# A nanobody interface on a DUF4352 domain

The target is a DUF4352 domain-containing protein from Pseudomonadota. The nanobody covers a surface of strands and loops that includes the target's N-terminus, an acidic patch and a small hydrophobic patch. All structures and binding effects described here are computed predictions rather than experimental measurements.

Target: MTETGSAEGQVVEAVRSGDILTLKVRFKPIVPGKTEMVYSQITQNDYEDSFYVIAGNKKHLLLKDSNDKPLTNPKLVLKTSKDAPIAGAWQGKFPAPPKDITEVSLTIPGVETFDAIKITDR

Starting nanobody: EVQLVESGGGQVETGGSLRLSCQASGSISEIYRMAWFRQRPGKEREFVATIRLRTDRLTYGSSVKGRFTISRDNAKSTVYLQMNSLKPEDTAVYYCYASMKLDGSWGQGTQVTVSS

Computed backbone of the complex, before any changes:
């Protein structure tokens, strides 16, 4: 559920490959005709506090590219319509947890935490 | 298919309390979330509270946090909204919503009127 309740996120991918865990979320519309700015930028505080995976007892932050930019959507805007099945999508890349960890939680700003996400190994 | 029936709406004075109920029927095993929304006069429908049925994770809209409580009764397939410290701004039609994997269902709503 997003903060305004316009849409609900569903995890459609949770893949561990090498040292990287890739998570993808699609947003199902709930209330049509809405535009929700979930986040407009990623500040250093947002990066440290609002984007993370919990794997076992460890917190993992987003991976960054060579320009120190987090590997995720730089902003997230959702648009709901009466007949569209998808209001938006999000993805992020995190350090892969140890192979004995098979479930994670995901937190992103303005969205209810996703619990019990089952990892697929590739 | 899922059907939702709200009840418990009515008139109450500022500072009062009401308890709304939402009873689900039909394919209720497919429901993973129940929620309350409201539509205030002249406003768009807005989120109030939600509960995930497997985990009992609760989330509240900022305007109702600390005053409203969502809960459920598994034996009756019923979700409740306890509304305390009611304000005239809480006057709205309150709607129950159920999430299934591919779709969702709305109730027909129940009117809550909070007088000054």
């Amino acid at each position: 559920m997003t903060e305004t309740g316009s849409a609900e996120g569903q995890v459609v991918e949770a893949v561990r490959s090498g040292d990287i865990l890739t998570l993808k979320v699609r947003f199902k519309p709930i209330v049509p005709g809405k535009t929700e700015m979930v986040y407009s930028q990623i500040t250093q505080n947002d990066y440290e506090d609002s984007f993370y995976v919990i794997a076992g007892n460890k917190k993992h932050l987003l991976l960054k590219d060579s320009n120190d930019k987090p590997l995720t959507n730089p902003k997230l805007v959702l648009k709901t319509s009466k007949d569209a099945p998808i209001a938006g999508a999000w993805q992020g890349k995190f350090p892969a947890p140890p192979k004995d960890i098979t479930e994670v939680s995901l937190t992103i700003p303005g969205v209810e935490t996703f619990d019990a996400i089952k990892i697929t190994d590739r | 298919e899922v059907q939702l029936v709200e009840s418990g709406g009515g008139q109450v004075e500022t500072g009062g309390s009401l308890r709304l109920s939402c009873q689900a029927s039909g394919s209720i095993s497919e429901i993973y979330r129940m929620a309350w929304f409201r539509q205030r006069p002249g406003k768009e429908r807005e989120f109030v509270a939600t509960i995930r049925l497997r985990t009992d994770r609760l989330t509240y809209g900022s305007s109702v946090k600390g005053r409203f409580t969502i809960s459920r009764d598994n034996a009756k397939s019923t979700v409740y909204l306890q509304m305390n410290s009611l304000k005239p701004e809480d006057t709205a039609v309150y709607y129950c919503y159920a999430s299934m994997k591919l779709d969702g269902s709305w109730g027909q709503g129940t009117q809550v009127t909070v007088s000054s």

Numbering is sequential along each chain, not by an antibody scheme. Every swap is in the binder, and each step is made on the running best and compared with it.

## Around the target's Glu8 and Gln10

Step 1, S99D in CDR3, ranks far worse. The binder's Ser99 hydrogen-bonds to the target's Glu8, while the aspartate variant has no reliable pose. Charge repulsion or crowding may be responsible.

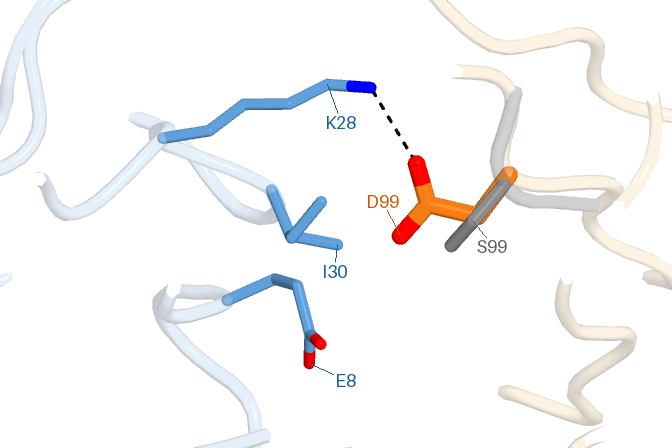
S99D near target Glu8, Lys28 and Ile30, with the old side chain gray, the new one orange and target residues blue. Dashes in these pictures mark polar contacts in a single prediction; the description keeps to bonds found in a majority of the models.

Step 2, R33K in CDR1, is predicted to be very harmful. The binder's Arg33 packs against the target's Met1 and Glu8 and forms salt bridges with Glu8 and Glu112. With lysine, no convincing complex emerges, suggesting that arginine's reach and broad guanidinium group matter beyond charge.

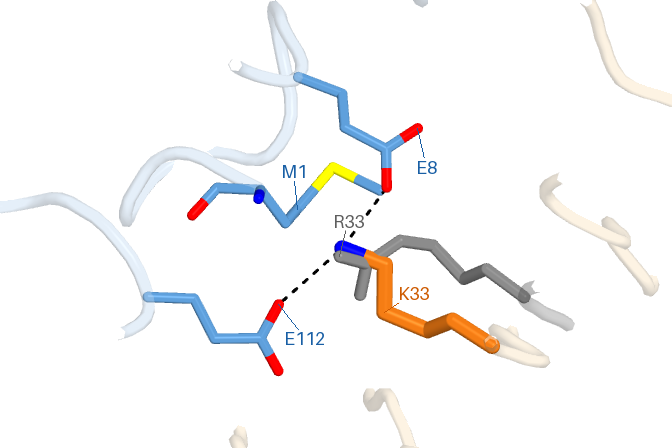
R33K beside target Met1, Glu8 and Glu112.

Step 3 combines D56G in CDR2 with K101P in CDR3, and computed binding goes up. Position 56 has no lasting contact either way, and proline retains the backbone hydrogen bond to the target's Gln10. The binder's Tyr32 gains a hydrogen bond to target Lys28. Loop shape may explain the gain, but neither swap is isolated. Both enter the running best.

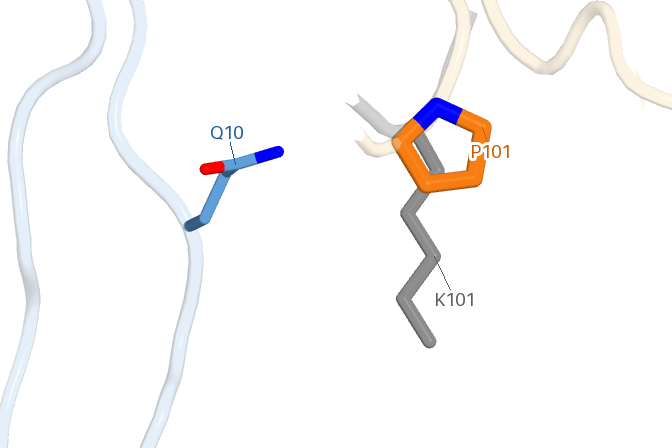
K101P beside target Gln10.

Step 4, R33K with P101V, ranks far worse. Without a dependable pose, neither the salt bridges at binder position 33 nor the backbone bond at 101 can be traced. R33K alone behaved similarly, so little can be said about valine.

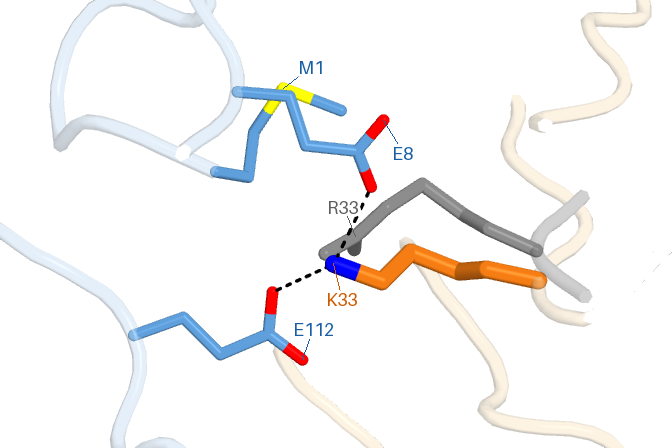
R33K with target Met1, Glu8 and Glu112.

## CDR2 and the acidic patch

Step 5, R52K in CDR2, is predicted to be helpful and joins the running best. The binder's Arg52 forms a salt bridge with target Glu112, whereas lysine only rests against it. These contacts do not explain the improvement.

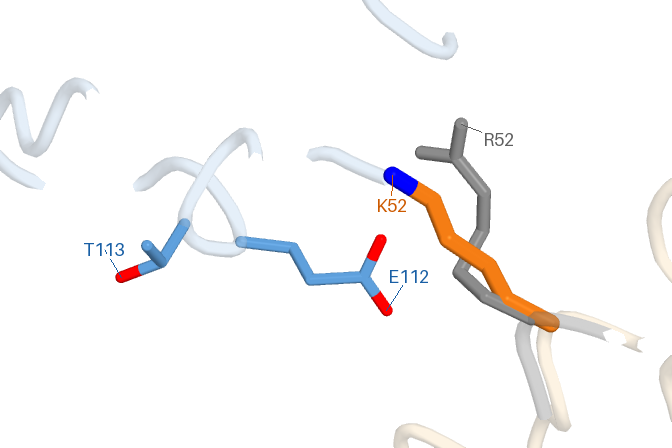
R52K near target Glu112 and Thr113.

Step 6 pairs T55I in CDR2 with S99T, and computed binding goes down sharply. The binder's Ile55 now packs against target Asp115, and Thr99 presses on target Glu8 instead of hydrogen-bonding to it. Despite new CDR2 bonds, the binder's Tyr32 loses its hydrogen bonds to target Glu8, Gln10 and Lys28. Either swap could be responsible.

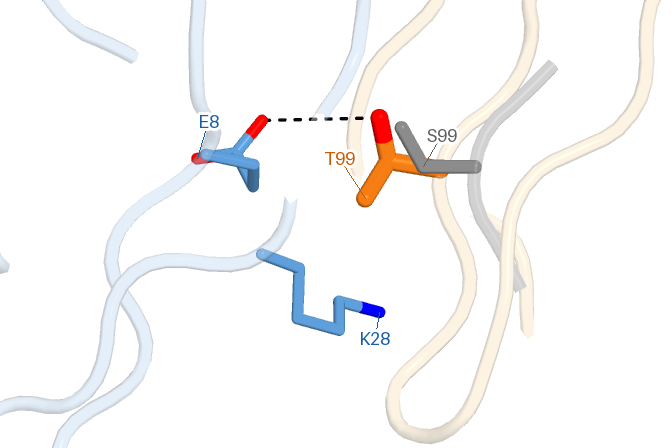
S99T beside target Glu8 and Lys28.

Step 7, A35V in CDR1 with T55H, ranks much worse. The binder's Val35 sits more closely against target Met1, and position 55 shifts from grazing target Asp115 to grazing Ala116. Binder Thr50 loses its packing on Met1, and binder Arg57 its packing on target Thr113. The added bulk may displace these neighbors.

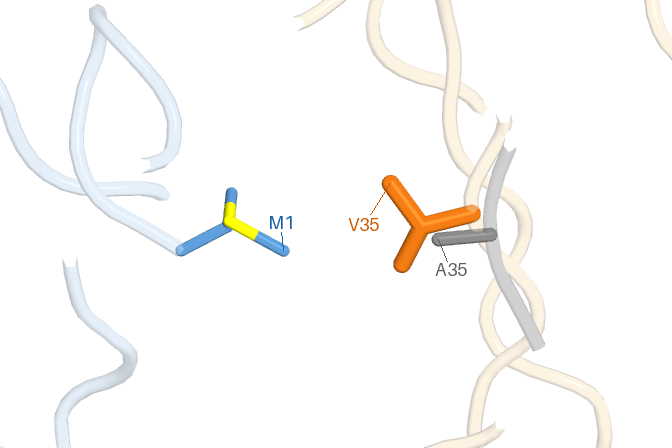
A35V beside target Met1.

Step 8, Y32D in CDR1 with L102I in CDR3, is predicted to be harmless, but the running best stays. Binder position 32 gives up hydrogen bonds to target Glu8, Gln10 and Lys28 and brings a like charge near Glu8, while 102 still only brushes Lys28. New contacts may compensate: binder Arg33 packs on Glu8, and binder Ser99 bonds to Lys28.

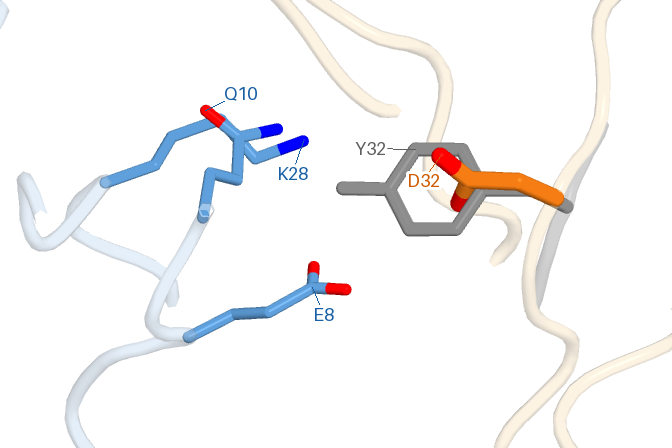
Y32D near target Glu8, Gln10 and Lys28.

Step 9, T59R in CDR2 with S99G, ranks better, and both swaps carry forward. The binder's Thr59 hydrogen-bonds to target Glu112. Arginine forms a salt bridge there and also reaches the backbone of target Thr2 and Glu3, while binder Gly99 gives up the bond to target Glu8. The binder's Lys52 gains bonds to target Thr113 and Asp115. A long cation plausibly suits this acidic surface, though the swaps share the credit.

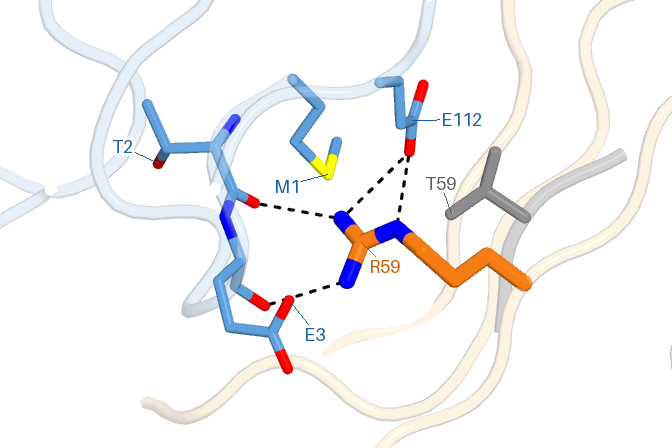
T59R near target Met1, Thr2, Glu3 and Glu112.

## The hydrophobic patch and the N-terminus

Step 10, R57K in CDR2 with Y97K in CDR3, is predicted to be strongly harmful. Binder position 57 loses a marginal contact with target Thr113, and the Lys52 salt bridge to target Asp115 disappears. The binder's Tyr97 lies against target Ile30, which lysine scarcely reaches. Replacing a ring with a charge beside this nonpolar residue probably contributes.

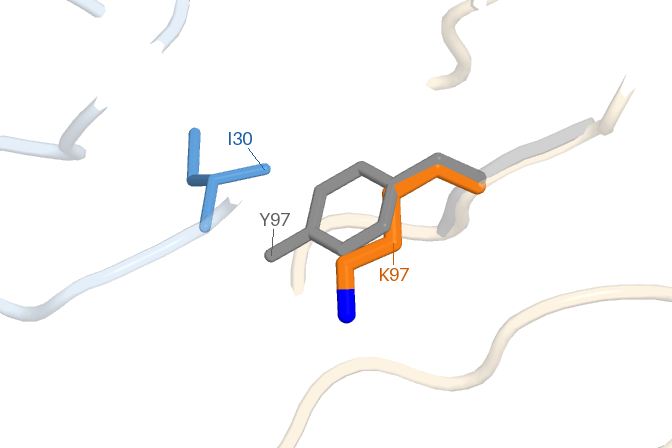
Y97K beside target Ile30.

In step 11, R33K with R59W, computed binding goes down steeply. The binder's Lys33 keeps both salt bridges but leaves target Met1. Binder Trp59 packs on target Val111 and Glu112, without arginine's salt bridge or N-terminal hydrogen bonds, and binder Pro101 loses its backbone bonds. Both swaps may contribute.

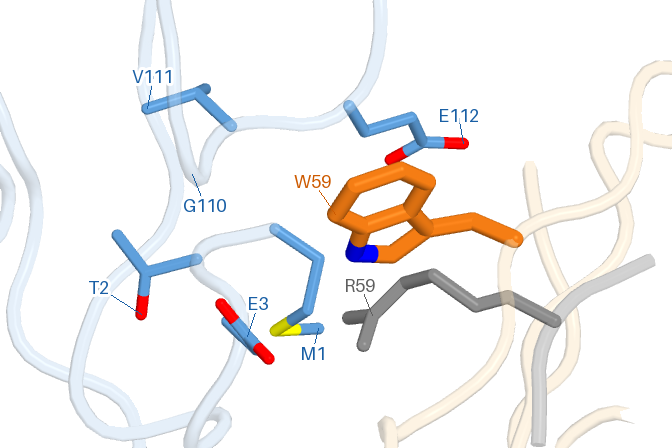
R59W near target Met1, Thr2, Glu3, Val111 and Glu112.

## CDR3 along the target's Lys28

Step 12, R33K with L102R, ranks worse. Binder position 33 keeps its contacts with target Met1, Glu8 and Glu112, and 102 keeps its backbone bond to target Lys28. The contacts show no cause, although the result fits the earlier R33K variants.

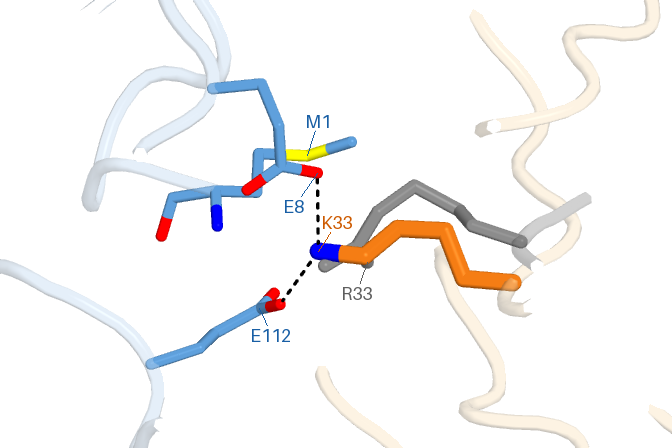
R33K among target Met1, Glu8 and Glu112.

Step 13, D103F, leaves computed binding about level and is not kept. Either side chain only skims target Lys28, which may explain the tolerance. The binder's Lys52 salt bridge and Leu102 backbone bond disappear without evident cost.

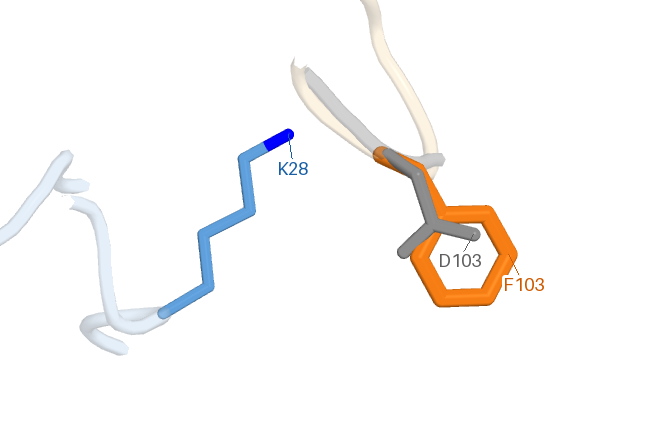
D103F near target Lys28.

Step 14, L102S, ranks about the same, so the running best is unchanged. Serine makes the same backbone hydrogen bond to target Lys28 as leucine, an interaction that needs no particular side chain.

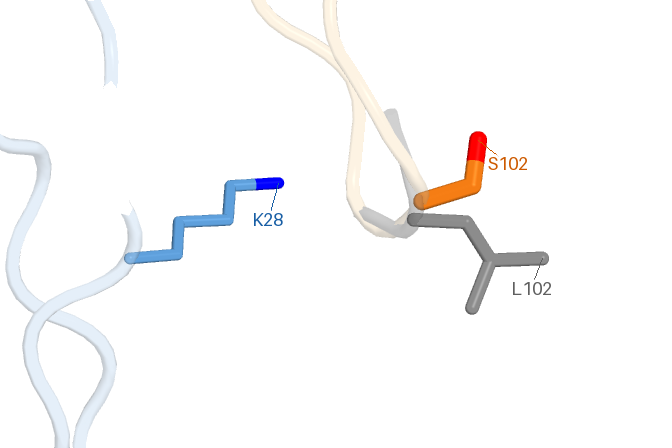
L102S beside target Lys28.

## Between the target's Met1 and Glu112

Step 15, T50P in CDR2 with P101A, ranks far worse. The binder's Thr50 lightly touches target Met1 and Glu112, and its Pro101 makes backbone bonds to target Gln10 and Lys28. The variant has no trustworthy pose. Proline might distort the backbone at 50, but the swaps cannot be separated.

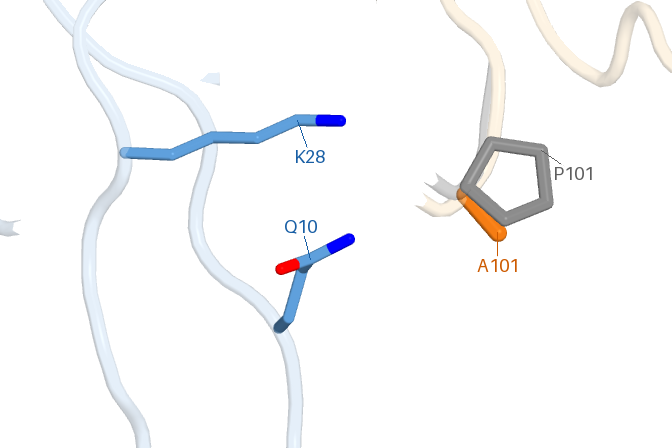
P101A near target Gln10 and Lys28, with the variant overlaid on the earlier design's pose.

Step 16, T50Q alone, is predicted to be very harmful. Glutamine adds a hydrogen bond to target Glu112, but the binder's Lys52 loses its bonds to target Thr113 and Asp115. The longer side chain may disturb how CDR2 sits.

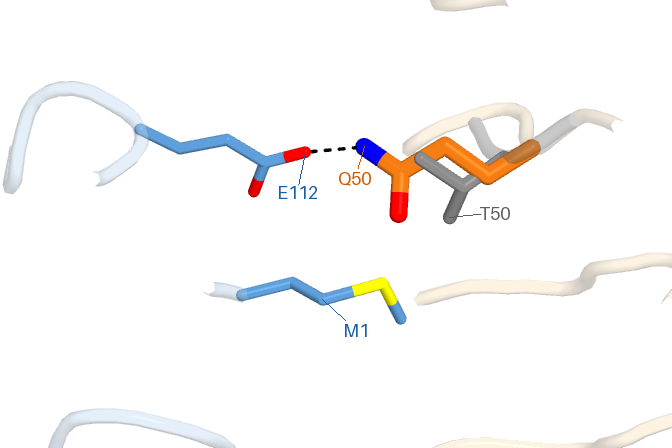
T50Q near target Met1 and Glu112.

With step 17, T50L and P101F, computed binding goes down heavily. Both side chains grow, and the pose is too uncertain to show what replaces the old contacts. Crowding at binder position 50 would fit the glutamine result, though phenylalanine may also contribute.

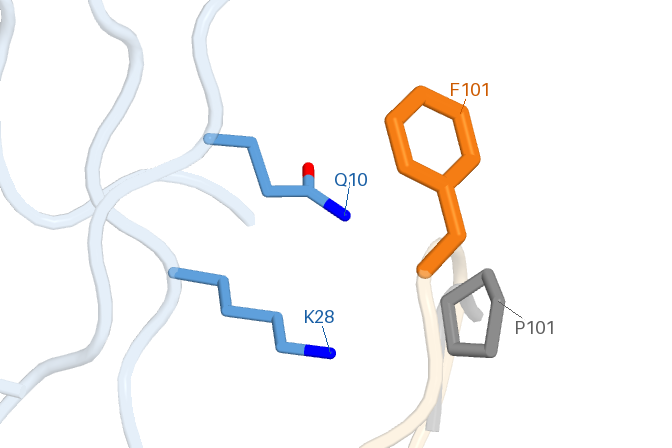
P101F near target Gln10 and Lys28.

Step 18, R59Y, ranks far worse. Tyrosine packs against target Glu112 but offers neither the salt bridge nor the bonds to the target's Thr2 and Glu3 backbone. This single swap suggests that arginine's charge and reach matter here.

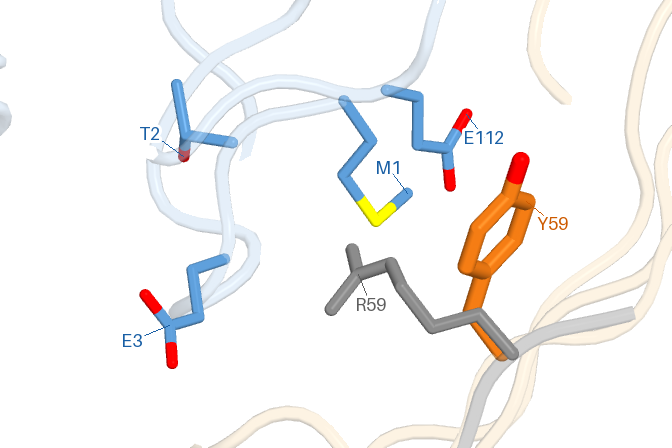
R59Y near target Met1, Thr2, Glu3 and Glu112.

## The whole interface

The overall best comes from step 9 and carries R52K, D56G, T59R, S99G and K101P. It ranks far better than the start, with a confidently predicted interface.

Final nanobody: EVQLVESGGGQVETGGSLRLSCQASGSISEIYRMAWFRQRPGKEREFVATIKLRTGRLRYGSSVKGRFTISRDNAKSTVYLQMNSLKPEDTAVYYCYAGMPLDGSWGQGTQVTVSS

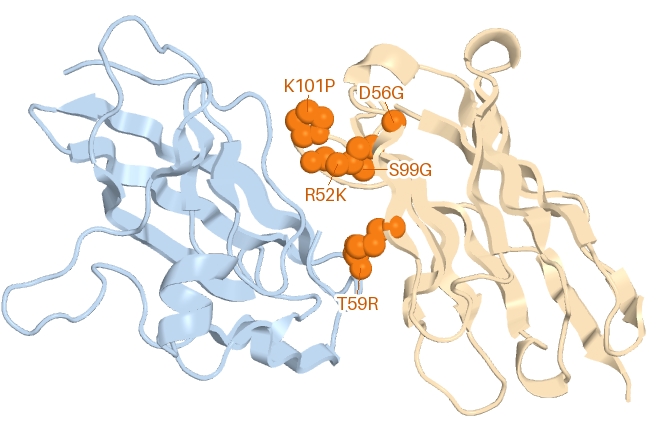
The final complex, with the target pale blue, the binder pale orange and side chains that differ from the start as orange spheres.

The predictions favor positive side chains facing the target's acidic patch: binder Arg33 between Glu8 and Glu112, Arg59 linking Glu112 to the N-terminal backbone, and Lys52 toward Thr113 and Asp115. The choice of cation depends on the site, with arginine preferred at 33 and lysine at 52.

The binder's aromatic Phe37, Phe47, Tyr97 and Trp106 cover the target's Met1, Ile30 and Val31, while binder Glu44 and Arg45 hold target Lys34. Of these, only 97 is varied, and only alongside another swap. Binder residues 100 to 102 meet target Gln10 and Lys28 through their backbone. The favored design has proline at 101, while 102 and 103 tolerate some change.

The predictions favor keeping threonine at binder position 50 and serine or glycine at 99. They argue against lysine at 33, aromatic rings at 59, aspartate at 99 and larger side chains at 50, even one that adds a hydrogen bond.